Student: The target is a GIY-YIG nuclease family protein from the Bacillus cereus group.

Target sequence: MLYVFGDKSTKTYKVDVTFNSSFRRFIEAEEAYRVRFPNGMFKKLKVISNNNAFNLELYVKKKFVNNRHSLFQSTEWFTVQDNEVSYLLNEGYLHDEEFMKIYNYSF

Starting minibinder: MSEELKKILEAIFKEIKDFAKKNGISLEEAFASALNAFVRFYSEKHPGEELEGDVDLDKLKNPEEVKKQLENLLNAFPDDAKDFLEYLKKLQ

A model of the two together, with the target as the first chain:
Amino acid sequence: MLYVFGDKSTKTYKVDVTFNSSFRRFIEAEEAYRVRFPNGMFKKLKVISNNNAFNLELYVKKKFVNNRHSLFQSTEWFTVQDNEVSYLLNEGYLHDEEFMKIYNYSF
Amino acid sequence: MSEELKKILEAIFKEIKDFAKKNGISLEEAFASALNAFVRFYSEKHPGEELEGDVDLDKLKNPEEVKKQLENLLNAFPDDAKDFLEYLKKLQ
């Protein structure tokens, strides 16, 4: 499953793909977030159980390569504007022709 | 890693490479598709069991790194490796 964690007030989001449970991954991400934003409210915003979740994470890293968060040393943290976050939170990727091309090549 | 598991690793890696070539996609994308297939396979073979483990998707830039991540997967699930190979072959 692919998880979207974040805080809309700081426009800070993390994308994380795991085989199963997000609980430990959320705890680790929240700790990293709190070091940088001690007064923020970091939440699990979306769970995406798409059959191509690993491909979706690869594509998201590519699509948002110019939105990598400057305070984190990771390709999984982004600064994303409210109008761009719908790609993840409201399944905007289902209307992305480049992603759907990758999606159609599933095993 | 055992000699038998190494042979299975090479066979699965070949299936992934052939899939990438057939579909005109990167090896990285083909491996991600194979991970999705592994989740389905594991759920079918081990109903009700939680699948635990991580793959470092930042380390898929070249064939050697992809093969290392596949090796890590098979080392975590050695008793499933042969069945996963057969599962991938059926999806062709």

Tutor: Everything said here about structures and binding comes from computational prediction rather than measurement.

Student: The first design combines A30L and L57K. In the binder, A30 grazes the target's F107, while L57, in a loop, rests against the target's V17, F54, E57 and L58. What happens?

Tutor: It ranks lower, so the start remains the parent sequence, the best so far and the one we build on. The variant has no reliable placement on the target. Lysine may suit that largely hydrophobic patch poorly, but either change could be responsible.

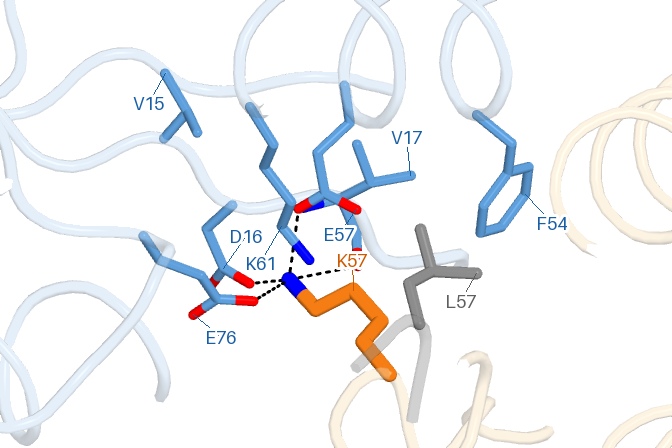
The binder's L57K near target V17, F54, E57 and K61, with the old side chain gray, the new one orange and target residues blue. Only one of the repeated predictions is pictured each time, with dashes for its possible hydrogen bonds; some don't hold up in repeat predictions, and the text doesn't count them.

Student: What about F19W? The binder's F19, in helix 1, lies against Y105, S106 and F107 at the end of the target chain.

Tutor: Predicted binding is about the same, and the change is not kept. Tryptophan retains those neighbors and hydrogen-bonds to the backbone of Y105, but the binder's S33 loses its bond to the backbone of F107. Gain and loss may cancel.

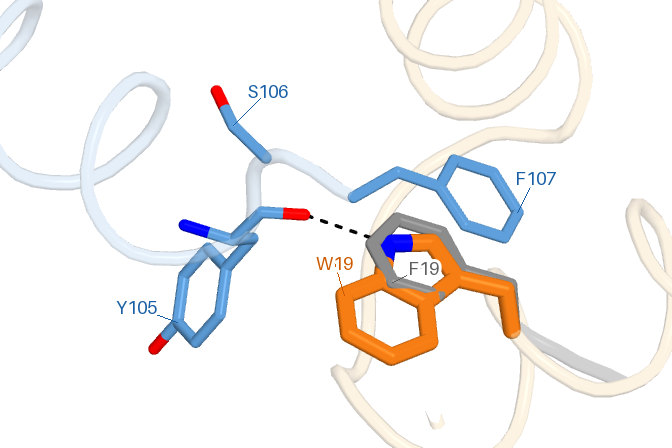
The binder's F19W beside target Y105, S106 and F107.

Student: The binder's loop residue L60 only brushes the target's L58. How does L60V fare?

Tutor: Computed binding goes down, and we keep leucine. The position of the binder becomes uncertain. So faint a contact hardly explains that; perhaps leucine helps shape the binder's own loop.

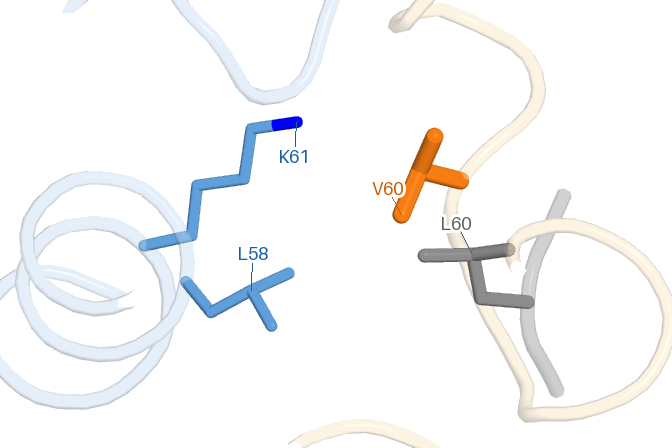
The binder's L60V, laid onto the parent's pose, near target L58 and K61.

Student: Next come F19M and N23T, both in the binder's helix 1. F19 touches the target's Y105, S106 and F107, and N23 touches Y105.

Tutor: Predicted affinity is higher, making this the parent sequence. M19 contacts S106 and F107, while T23 stays against Y105. The binder's E29 gains a hydrogen bond to target Y59, and its S33 one to target S106, though a few contacts elsewhere disappear. Flexible methionine may let the target's tail settle better, but the credit belongs to the pair.

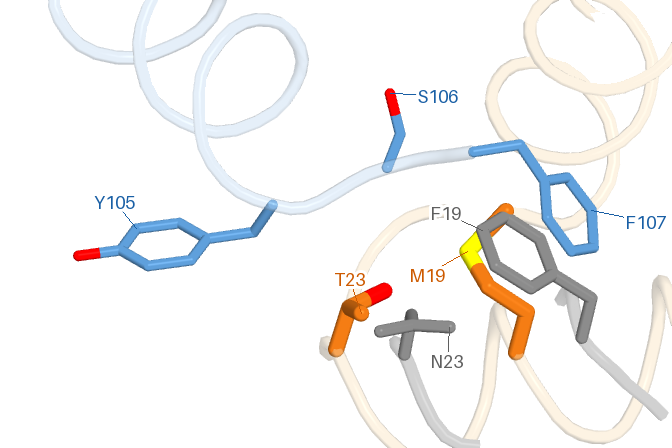
The binder's F19M and N23T beside target Y105, S106 and F107.

Student: And E28L with V39L? Both sit in the binder's helix 2, E28 against the target's L58 and V39 against the target's F19.

Tutor: Predicted binding is much weaker, so both are dropped. No dependable arrangement of the complex emerges. Leucine could crowd the space valine fills, or fail to stand in for glutamate; this design cannot separate the two.

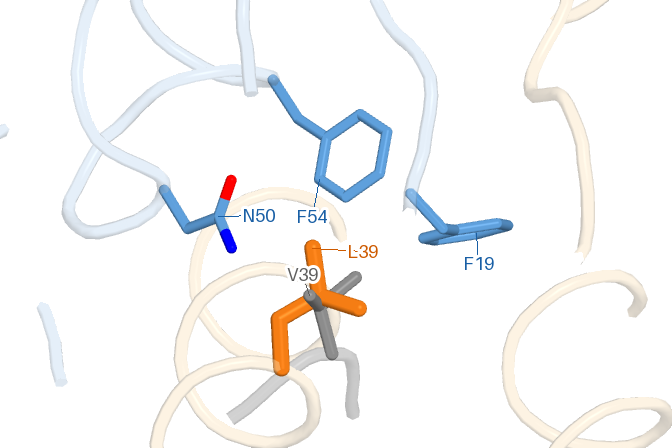
The binder's V39L near target F19, N50 and F54.

Student: The binder's N36, also in helix 2, touches the target's N51, N52 and F54. It hydrogen-bonds to N55 and to the backbone of A53 and F54. What does N36H do?

Tutor: It is expected to reduce affinity sharply, and asparagine stays. The binder cannot be placed with confidence. A small amide can both donate and accept hydrogen bonds in tight quarters, and a bulkier ring probably cannot match that geometry.

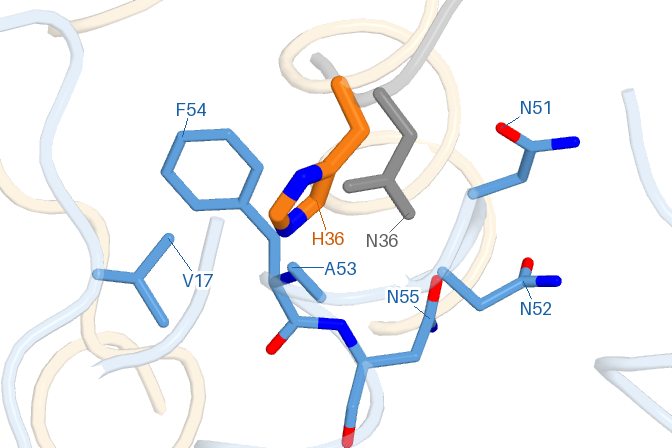
The binder's N36H, laid onto the parent's pose, among target N51, N52, A53, F54 and N55.

Student: How about G53V? This glycine in the binder's loop makes only glancing contact with the target's F19 and N20.

Tutor: The ranking is essentially unchanged, and so is the parent sequence. Valine reaches the target's F54, and the binder's A32 regains contact with target L58, but its E29 loses touch with target Y59. There seems to be room for a side chain, though valine brings no net benefit.

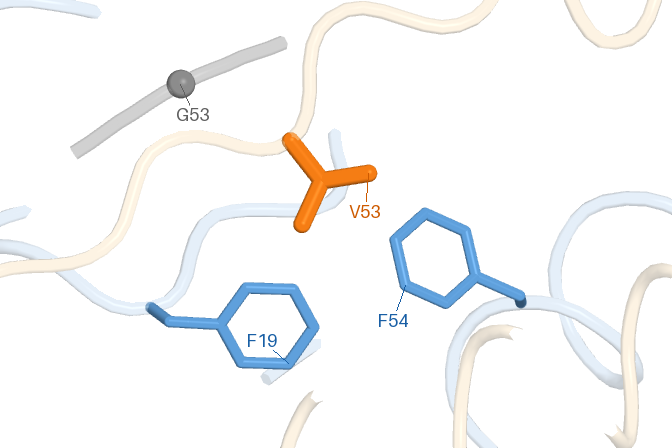
The binder's G53V near target F19 and F54.

Student: Now E29I, in helix 2. The binder's glutamate forms a salt bridge with the target's K62, hydrogen-bonds to Y59 and, through its backbone, to N55, and lies against Y59 and I102.

Tutor: Computed binding goes up, and I29 is carried forward. Isoleucine nestles against the target's I102 and Y103. The binder's I16, I25 and A32 also pick up target F107, Y105 and L58, respectively, although its S33 loses hydrogen bonds to the tail. Covering hydrophobic surface is probably worth more here than polar links that compete with water.

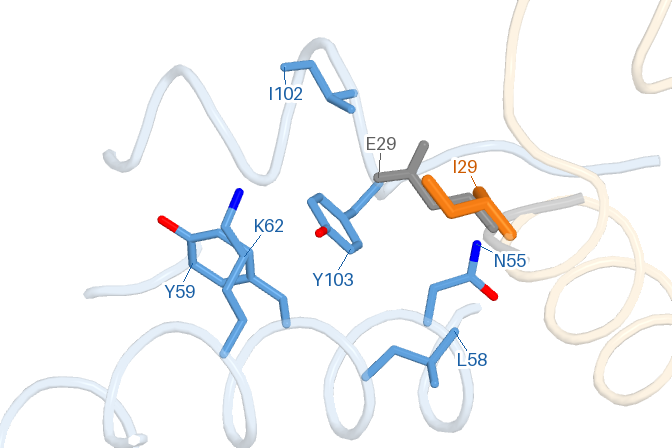
The binder's E29I among target N55, Y59, K62, I102 and Y103.

Student: Next door, the binder's E28 leans on the target's L58. What comes of E28D?

Tutor: This design ranks far lower and is set aside. Its docking is left unresolved. Aspartate keeps the charge but is one carbon shorter, which suggests that glutamate's length matters, perhaps for reaching L58.

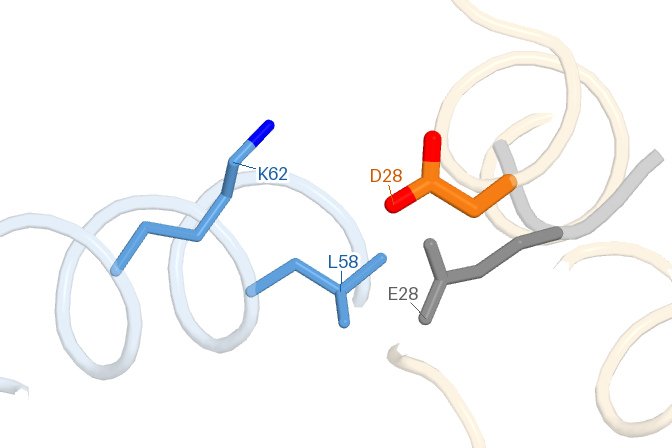
The binder's E28D near target L58 and K62.

Student: In the current parent sequence, the backbone of G53 hydrogen-bonds to the target's N20. What happens with G53F?

Tutor: Predicted binding is stronger, and this becomes the parent sequence. The new ring lies against both the target's F19 and F54. The binder's L51 now makes a backbone bond to N20, and its E52 gains a salt bridge with target R25, while its V55 leaves the target's F19. Phenylalanine plausibly spans an aromatic patch that valine reached only in part.

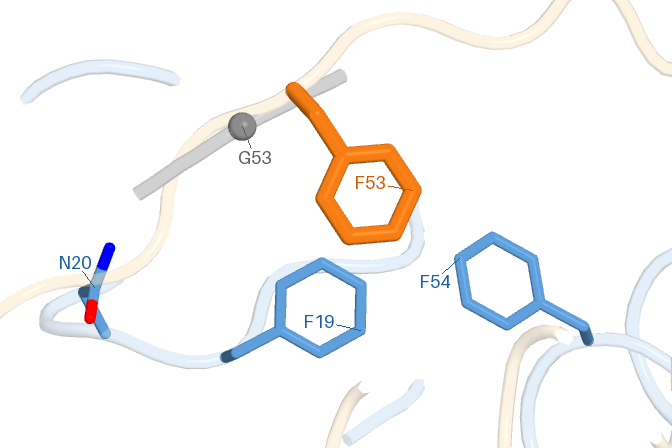
The binder's G53F beside target F19, N20 and F54.

Student: Take I29K with E52K. The binder's I29 contacts the target's I102 and Y103, and its loop residue E52 forms salt bridges with the target's R24 and R25.

Tutor: Predicted affinity is far lower; neither change is kept. K29 still touches I102 and Y103, but K52 abandons the arginines and lies against target N20. The binder's S33 also loses its bond to target N55, and its F53 slips off target F54. Repulsion from the arginines is a likely cause, though a charge beside hydrophobic I102 may contribute.

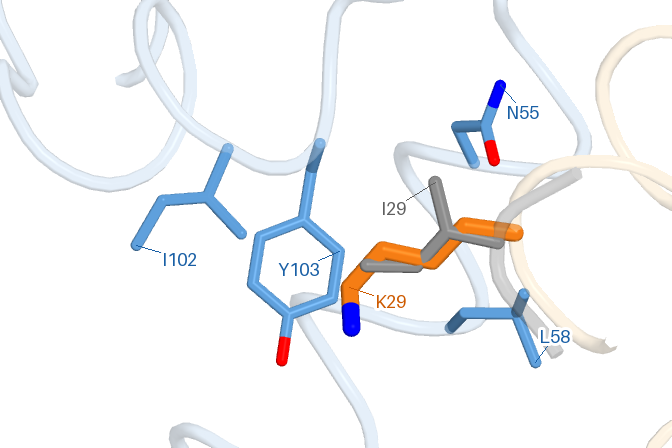
The binder's I29K near target N55, L58, I102 and Y103.

Student: What of E28S and K59E? The binder's E28 touches the target's L58, while its loop residue K59 has no lasting contact with the target.

Tutor: Computed binding goes down steeply, leaving the parent sequence in place. S28 hardly reaches L58, and E59 finds no steady partner. The binder's L57 also loses target F54, and its Q92 loses target F107. This fits a need for length at position 28, but the charge reversal at 59 could matter too.

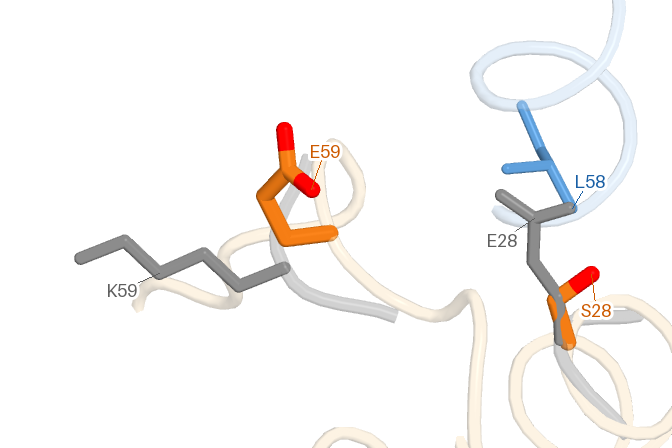
The binder's E28S and K59E, with target L58 drawn.

Student: Then there is L35W with E52Y. The binder's L35, in helix 2, sits against the target's F54, and its E52 pairs with the target's R24 and R25.

Tutor: Together they are expected to reduce affinity greatly, so both are discarded. W35 still meets F54 without gaining new partners, and Y52 merely skims R24. Losing the salt bridges probably hurts, although tryptophan's bulk cannot be ruled out.

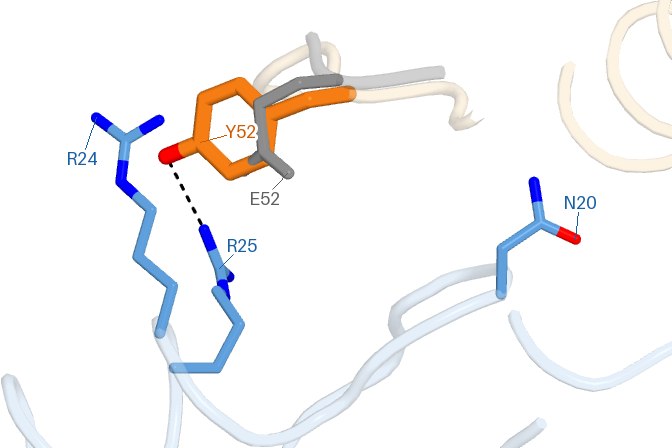
The binder's E52Y near target N20, R24 and R25.

Student: Suppose we make E52S and D58S. The binder's E52 pairs with those same arginines. Its loop residue D58 forms a salt bridge with the target's K61 and hydrogen-bonds to the target's T75.

Tutor: The design ranks much lower, and both acids stay. S52 has only slight contact with target N20, and S58 has no stable target contact. Short, neutral serine cannot replace a salt bridge. Every replacement of E52 so far accompanies a large drop, but always alongside another change, so its own share is uncertain.

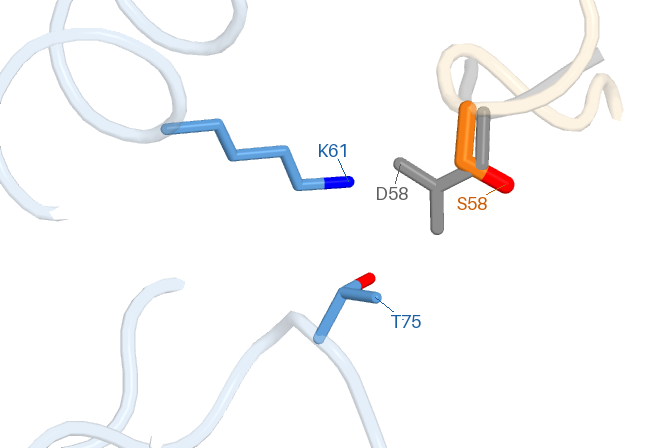
The binder's D58S near target K61 and T75.

Student: The binder's A32, in helix 2, is tucked against the target's F54, N55 and L58. How does A32E turn out?

Tutor: Predicted binding is far weaker, and alanine remains. No trustworthy bound position is found. Glutamate probably pushes both bulk and charge into a snug, mostly hydrophobic spot suited to a methyl group.

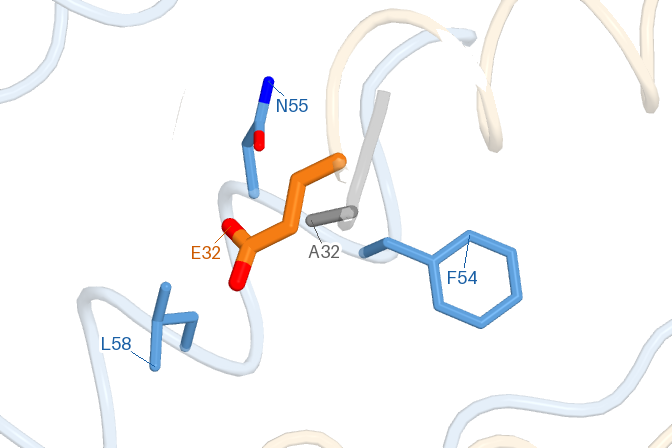
The binder's A32E among target F54, N55 and L58.

Student: And L57W? The binder's L57 currently rests against the target's F54, E57 and L58.

Tutor: Predicted affinity is lower, so we retain leucine. Tryptophan keeps F54 and E57, adds a hydrogen bond to E57 and reaches target K61, but loses L58. Leucine's compact, nonpolar shape may simply fit better, and an extra hydrogen bond does not guarantee a gain.

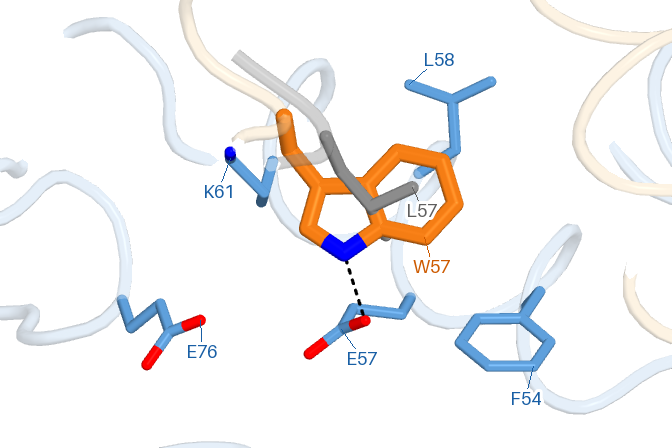
The binder's L57W among target F54, E57, L58 and K61.

Student: What about S33T with L91M? The binder's S33 hydrogen-bonds to the target's N55 and the backbone of Y105. Both it and L91, in the binder's helix 4, touch the target's F107.

Tutor: Computed binding goes down, and the pair is not adopted. T33 keeps the N55 bond and touches Y105, S106 and F107, but loses the backbone bond. M91 still meets F107, and the binder's A37 joins it, while its I16 and A34 lose that contact. The fit around F107 may be disturbed, by either change or both.

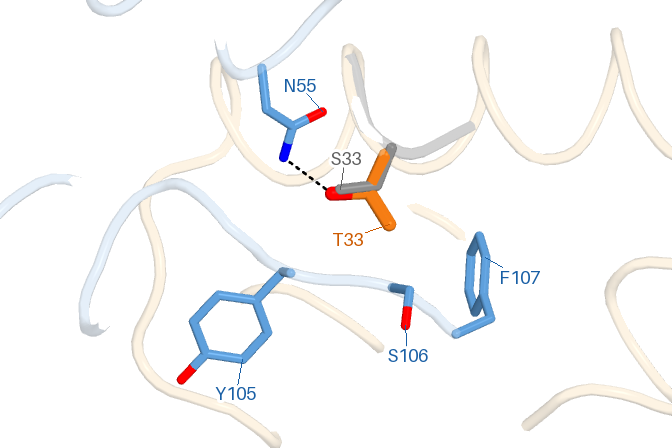
The binder's S33T beside target N55, Y105, S106 and F107.

Student: Which design is best overall, and what does this target want from a binder?

Tutor: The best carries F19M, N23T, E29I and G53F. It ranks far higher than the start, and its interface is predicted with confidence.

Final sequence: MSEELKKILEAIFKEIKDMAKKTGISLEIAFASALNAFVRFYSEKHPGEELEFDVDLDKLKNPEEVKKQLENLLNAFPDDAKDFLEYLKKLQ

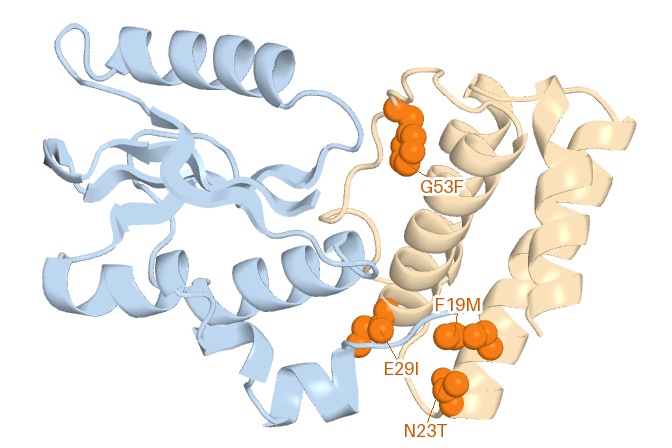
The whole final complex, with the target pale blue, the binder pale orange and side chains that differ from the start as orange spheres.

Tutor: The predictions favor a closely fitted helix 2 against the target's F54, N55 and L58. On the binder, that means a long glutamate at 28, a small alanine at 32 and asparagine's hydrogen-bonding amide at 36, with hydrophobic isoleucine at 29 facing the target's I102 and Y103. The binder's S33, L35 and V39 also look worth keeping, though they change only in pairs.

In the binder's loop, they favor an aromatic ring at 53 against the target's F19 and F54, and leucines at 57 and 60. Acids at 52 and 58, facing the target's R24, R25 and K61, appear useful, again on paired evidence. At the target's tail, the binder's M19 and T23 are favored together, and its I16, A34, L88 and L91 give F107 nonpolar surroundings.

They disfavor shortening the binder's E28, putting a large, charged residue at 32, placing a ring at 36, enlarging 57 to tryptophan, and removing the acids that face the target's positive residues.